# Substitutions in a minibinder against an archaeal SWIM-type domain-containing protein

Target, a SWIM-type domain-containing protein from Archaea: MVESTQKLDEVVELIKLKQKLDAKELESYRKIFGERLDKAIESVKKKRVKKYVFKPSGIVRWIVVGKHKEHIILPEIRFCTCEDSFRQMLDGKRPLCYHLIAQKIAEAIGKYEVIEEKDEMYRFLSIDW

Starting minibinder: MSEEEERKKLMSILEEILKHLGLSEFKEERKKLMEELVESGISPQTAFMIIARLALDFHMRRN

Backbone model:
């Protein structure tokens, strides 16, 4: 398996610098990440990446809106609550689903929705997460 | 893999994740909850997700 963390950092940095991938770059990285790369780019374009900032705690929850459910992302440890990440973890792999890729791209280029909420609202919001 | 093996593997994964988040408290309680959920007929996969979300809720309420 190719060093996906290193390649992820590379593609995210390219997108940060150039704001997009050209056709050759996209083809090259698609060989590594498959359709996950395309899905991640689309998710960012459609503003499906959200950063919830809770007050007064300052706790952050990154959310990526999927087809049927919203998924919690903990980027520092590469954790996502989606089924694909669960399956990868069960297989002994470090997960890299398209939601994780989308969060990295969105953060790098500043294309995400920021939502401020009160700490006490977390229990109501998390019902859907 | 057997359901027991899957359950134990999932708990190991969950606790490693939670340790990295500084959420090591209540490890035995989470283990007991996994056992109870599976015994009640909930798949280990679903039980894992339920417990993970409860742990993240606890993290929020502590702060």
């Amino acid at each position: 398996m190719v060093e996906s963390t290193q390649k992820l950092d590379e593609v995210v940095e390219l997108i940060k610098l150039k704001q997009k991938l050209d056709a050759k770059e996209l083809e090259s990285y698609r060989k590594i990440f498959g359709e996950r790369l395309d899905k991640a780019i689309e998710s960012v374009k459609k503003k499906r990446v959200k950063k919830y900032v809770f007050k007064p705690s300052g706790i952050v929850r990154w959310i990526v809106v999927g087809k049927h459910k919203e998924h919690i992302i903990l980027p520092e440890i590469r954790f996502c609550t989606c089924e694909d990440s669960f399956r990868q973890m069960l297989d002994g792999k470090r997960p890299l689903c398209y939601h994780l890729i989308a969060q990295k791209i969105a953060e790098a280029i500043g294309k995400y929705e920021v939502i401020e909420e009160k700490d006490e609202m977390y229990r109501f919001l998390s019902i859907d997460w | 893999m057997s359901e027991e093996e899957e359950r134990k593997k999932l708990m190991s994964i969950l606790e490693e994740i939670l340790k990295h988040l500084g959420l090591s408290e209540f490890k035995e309680e989470r283990k007991k909850l996994m056992e109870e959920l599976v015994e009640s007929g909930i798949s280990p996969q679903t039980a894992f997700m339920i417990i993970a979300r409860l742990a993240l809720d606890f993290h929020m309420r502590r702060n």

All structures and binding effects described here were computed, not measured.

## Candidate 1: I17V

The starting design served as the first reference, the best design so far. Its I17, in helix 1, lay against target I77 and F79. Shortening it to valine left predicted binding about the same, and the reference stood. Valine still reached both residues, which may explain the tolerance, although binder L21 and F48 lost some packing.

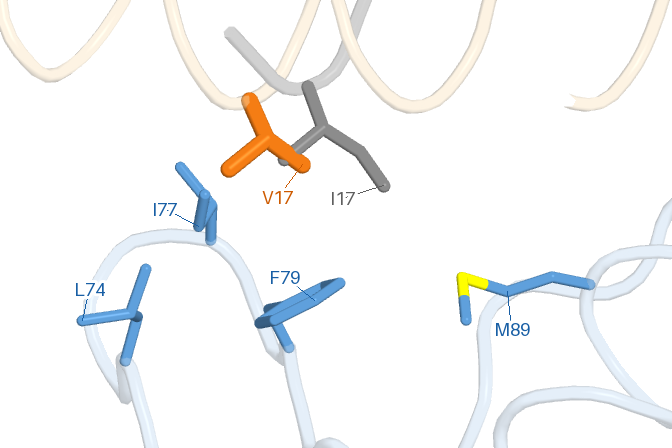
I17V near target L74, I77, F79 and M89, with the old side chain gray, the new one orange and target residues blue. Each close-up shows one of several predicted models, with close polar atoms joined by dashes; the description keeps to bonds found in a majority of the models.

## Candidate 2: Q45D

In helix 3, binder Q45 hydrogen-bonded to target E83 and packed against F86. Aspartate was predicted to weaken binding and was dropped. The binder could not be placed reliably, but a negative charge beside E83 and an aromatic ring was plausibly unfavorable.

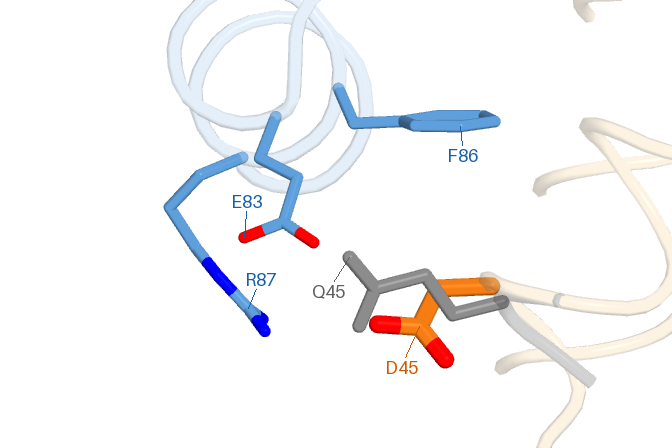
Q45D with target E83, F86 and R87.

## Candidate 3: Q45A + L56H

Q45A was paired with a substitution at binder L56, which touched target I72 and made a backbone hydrogen bond to target R61. The modelled interaction got weaker, so neither was kept. No dependable complex emerged. Polar histidine may have suited I72 poorly, but the two effects could not be separated.

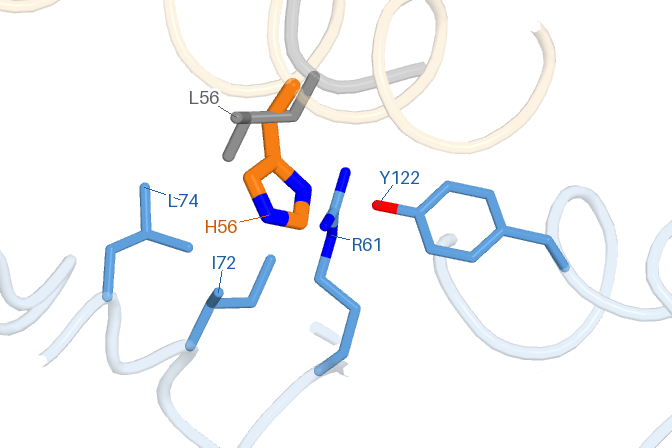
L56H, laid onto the reference's pose, with target R61, I72, L74 and Y122.

## Candidate 4: K9E + L56I + M60A + N63R

Besides L56, this candidate altered binder K9, which packed on target L90 and hydrogen-bonded to its backbone; M60, which met target F54, I59 and Y122; and N63, which touched I59. The set was predicted to impair binding and was discarded. Its placement was uncertain. Glutamate cannot donate lysine's hydrogen bond and alanine offers little packing surface, though no single cause was isolated.

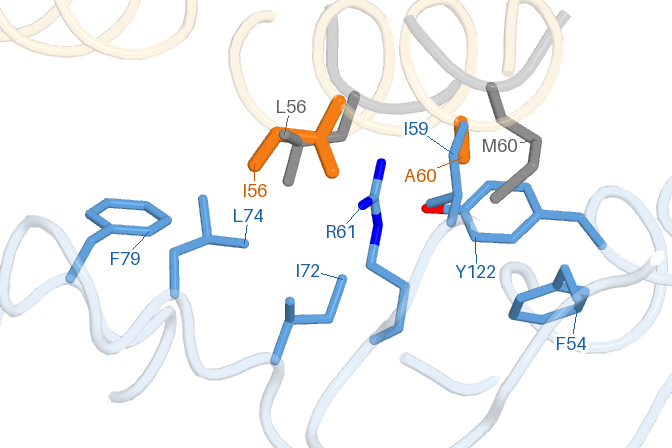
M60A and L56I, laid onto the reference's pose, with target F54, I59, R61, I72, L74, F79 and Y122.

## Candidate 5: H59Y

Binder H59 rested on target I59 and hydrogen-bonded to target R61. With tyrosine, the modelled interaction became weaker, and histidine stayed. No trustworthy pose was found; the larger ring may have put its polar group out of position for that bond.

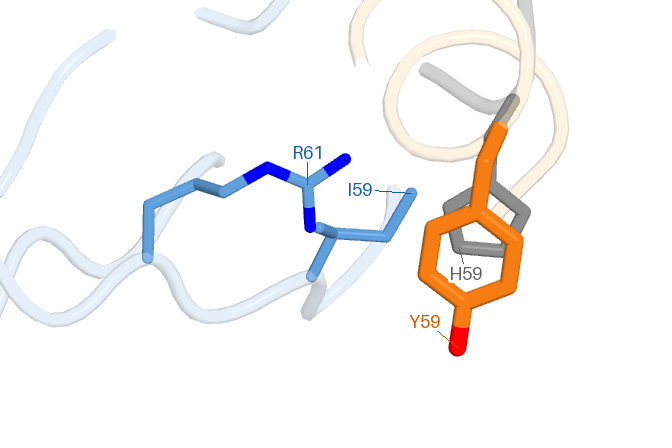
H59Y, laid onto the reference's pose, with target I59 and R61.

## Candidate 6: R53K

Binder R53, in helix 3, only grazed target I127 and W129. Lysine was predicted to improve binding, and this candidate became the reference. K53 hydrogen-bonded to the backbone of W129, which apparently outweighed its closeness to the like-charged target K69.

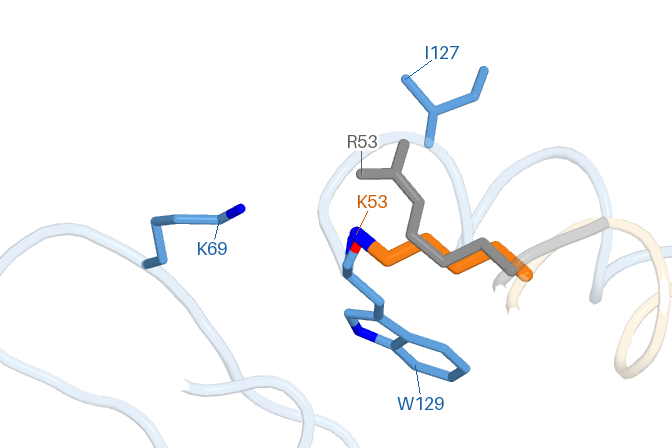
R53K with target K69, I127 and W129.

## Candidate 7: E6Q

Early in helix 1, binder E6 made marginal contact with target F86 and L90. Glutamine was predicted to strengthen binding greatly and was carried forward. Q6 settled against L90, probably because a neutral amide is easier to place beside a hydrophobic surface than a carboxylate. Further along, binder E16 gained packing on target I77 and a salt bridge to R94, and H20 reached E76, while L21 left L74 and I77.

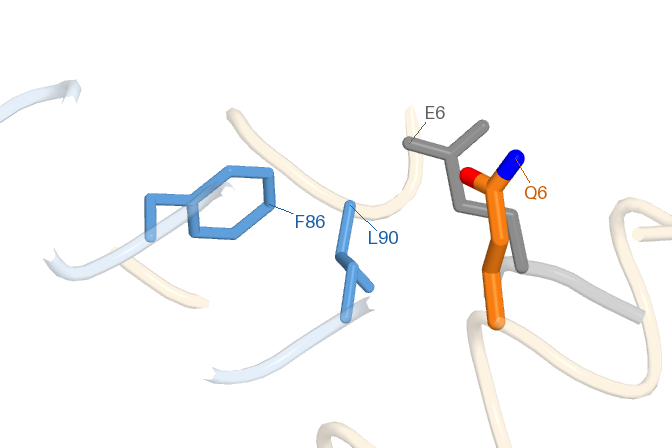
E6Q with target F86 and L90.

## Candidate 8: M60I

Binder M60 sat among target F54, I59, D119 and Y122. The modelled interaction got weaker with isoleucine, leaving the reference unchanged. I60 kept those neighbors and added target R61, and binder D57 gained Y122. However, binder E16 lost its packing and salt bridge, and H20 lost E76. The cost may therefore have arisen along helix 1 rather than at position 60.

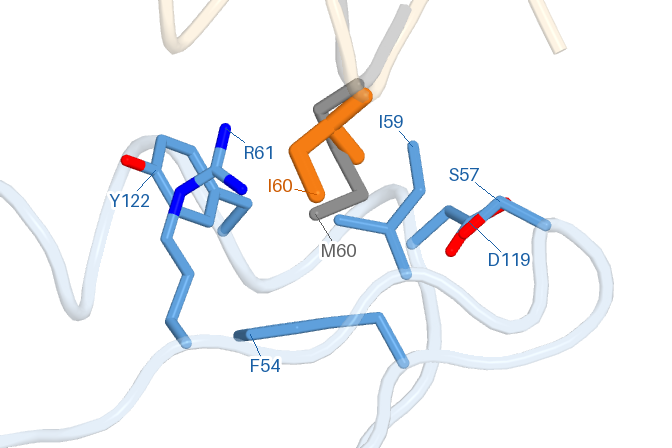
M60I with target F54, S57, I59, R61, D119 and Y122.

## Candidate 9: E16R + I17A + H59Y + M60I

Binder E16 touched target I77 and paired with R94, I17 lay on F79, and H59 and M60 made the contacts described above. Replacing all four was predicted to impair binding severely, and none was adopted. The binding mode was unresolved. Arginine would be expected to repel R94 and alanine to give up packing, while the other two substitutions had each been unfavorable alone.

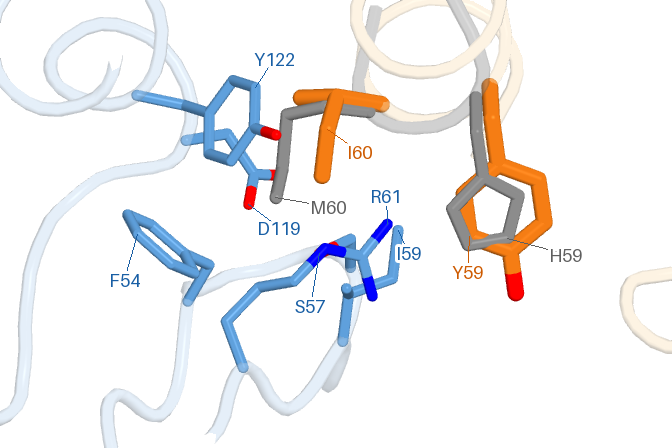
M60I and H59Y with target F54, S57, I59, R61, D119 and Y122.

## Candidate 10: L18A + M60I

Here M60I was combined with a substitution at binder L18, a helix 1 residue with no consistent target contact. The modelled interaction got stronger, and both entered the reference. I60 again added target R61, and A18 had no steady partner. Binder E16 lost its packing on I77, but this time the salt bridge survived.

Only L18A distinguished this design from candidate 8, so it made the difference when I60 was present. Direct contacts did not explain why; it may have altered how the binder's helices sat together.

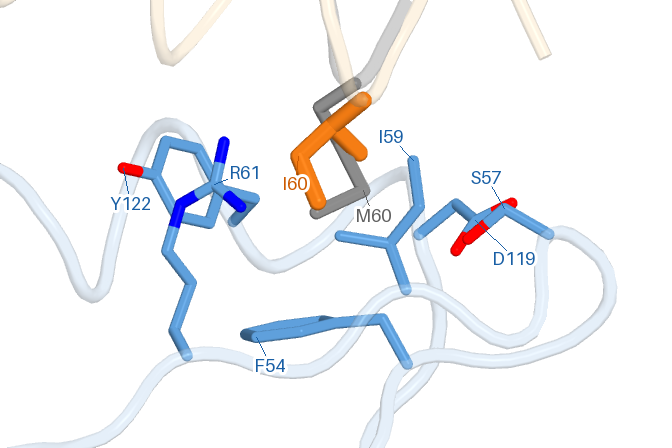
M60I with target F54, S57, I59, R61, D119 and Y122.

## Candidate 11: I60F

Binder I60 packed against target F54, I59, R61, D119 and Y122. Phenylalanine was predicted to weaken binding sharply, so isoleucine remained. F60 touched the same residues, while binder N63 lost target S57 and I17 gained I77. These contacts did little to explain so large an effect, but the rigid ring may have been too bulky for the site.

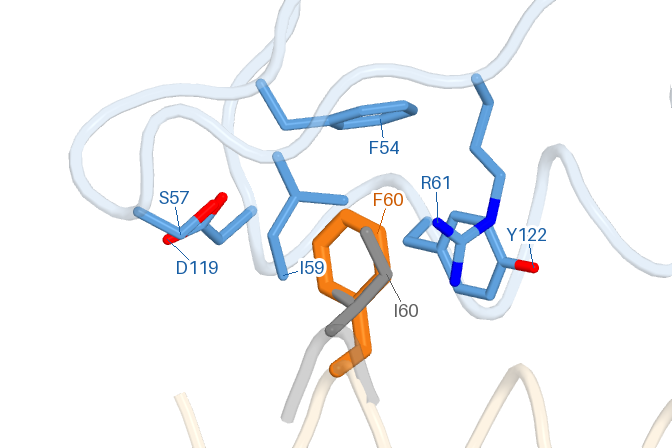
I60F with target F54, S57, I59, R61, D119 and Y122.

## Candidate 12: H20Y

Binder H20 lay against target E76 and I77. Tyrosine made no appreciable difference to the modelled interaction and was not retained. It added packing on target L74 and a hydrogen bond to E76, showing that extra contacts need not bring a predicted gain.

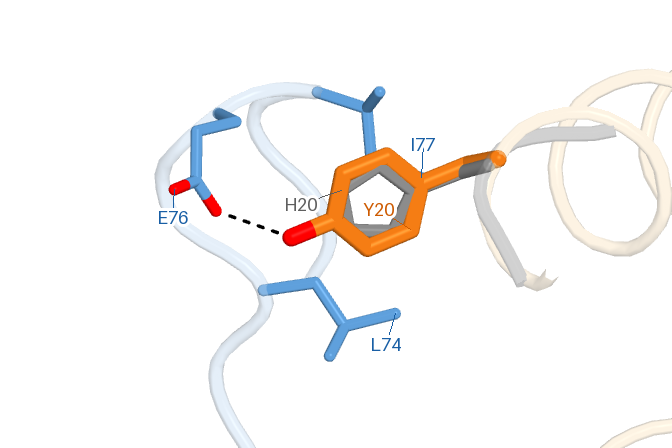
H20Y with target L74, E76 and I77.

## Candidate 13: R61Q

The binder's own R61 stood near target R123, another positive residue. Predicted binding was essentially unchanged with glutamine, and the reference held. Q61 merely brushed R123, and binder N63 lost target I59. Any repulsion between the arginines had probably been small.

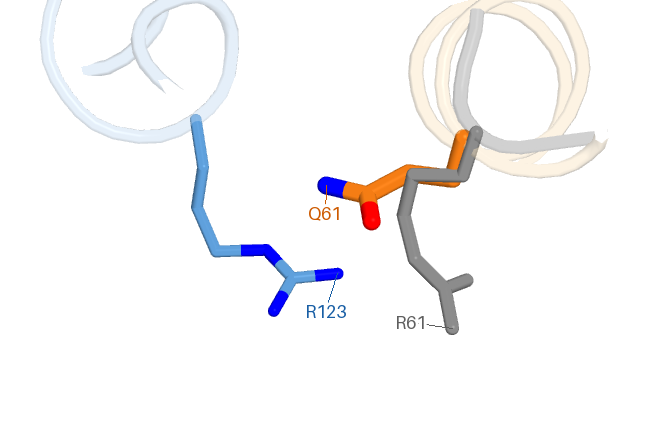
Binder R61Q with target R123.

## Candidate 14: I13Y + L56K

Binder I13 packed on target M89, while L56 contacted target R61, I72 and L74. The modelled interaction became much weaker, and the pair was rejected. No reliable docking remained. Tyrosine may have crowded M89, or lysine may have brought an unwelcome charge to the hydrophobic patch beside target R61.

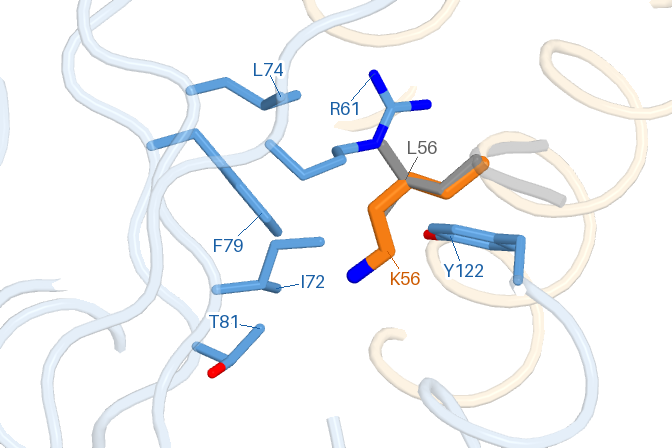
L56K with target R61, I72, L74, F79, T81 and Y122.

## Candidate 15: R61E

This substitution reversed the charge of binder R61, the neighbor of target R123. The modelled interaction stayed about level, so arginine was kept. E61 formed no salt bridge or other lasting target contact. Together with R61Q, this suggested that charge mattered little here.

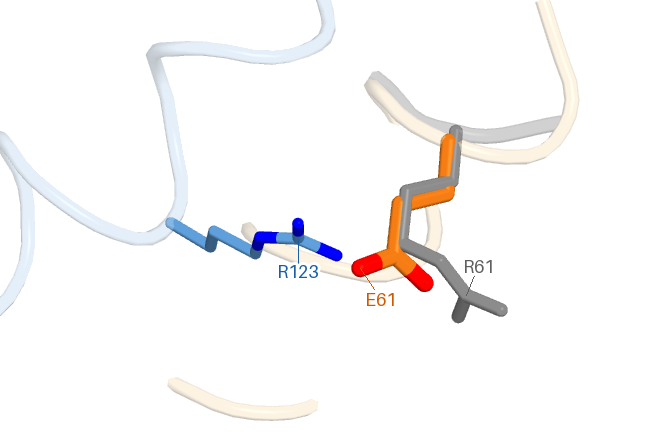
Binder R61E with target R123.

## Candidate 16: Q45A + K53H + L56M + H59Q

In this reference, binder Q45 simply packed on target F86, and K53 bonded to the W129 backbone near K69. L56 lay on target R61, I72 and L74, and H59 met target I59 and R61. Together the substitutions were predicted to improve binding, and all were carried forward.

A45 still touched F86. H53 gave up the hydrogen bond and the like-charge contact, only skimming target I72, T81 and W129. M56 kept I72 and its backbone bond to target R61 but lost L74, and Q59 preserved histidine's packing and hydrogen bond. Elsewhere, binder I17 gained target I77, while I60 lost target R61 and N63 lost I59. Relief of repulsion or a better fit of flexible side chains may have helped, but no substitution could be credited individually.

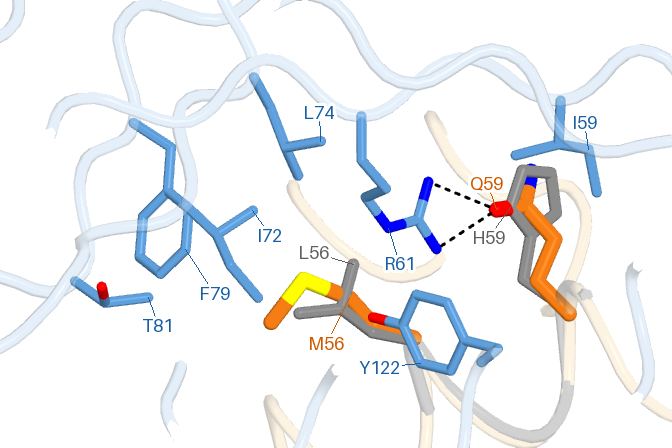
L56M and H59Q with target I59, R61, I72, L74, F79, T81 and Y122.

## What the predictions favored

Candidate 16 was the best design overall, with a confidently modelled interface and far stronger predicted binding than the start. Its net substitutions were E6Q + L18A + Q45A + R53H + L56M + H59Q + M60I.

Final sequence: MSEEEQRKKLMSILEEIAKHLGLSEFKEERKKLMEELVESGISPATAFMIIAHLAMDFQIRRN

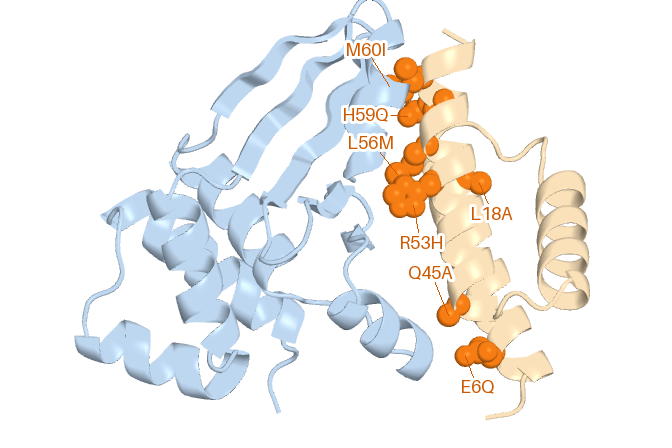
The final complex, with the target pale blue, the binder pale orange and side chains that differ from the start as orange spheres.

The predictions favored mostly nonpolar packing from two binder helices. In helix 1, L10, I13 and I17 covered target F86, L90, M89, I77 and F79, with H20 beside L74, E76 and I77. Target L90 was best met by neutral glutamine at binder position 6, alongside K9 bonding to its backbone.

In helix 3, A45, F48 and M49 covered target F86, F79 and T81. The strand surface around target F54, I59, R61 and I72 suited leucine or methionine at binder 56, a hydrogen-bonding histidine or glutamine at 59, and a medium-sized aliphatic residue at 60. Isoleucine there was favored only in designs that also carried L18A. Changing the charge at binder 61 or placing tyrosine at 20 offered no predicted benefit.

The predictions argued against acidic residues at binder 6 and 45, tyrosine at 59 and phenylalanine at 60. Histidine or lysine at 56 and tyrosine at 13 were also suspect, though they were tested only in combinations.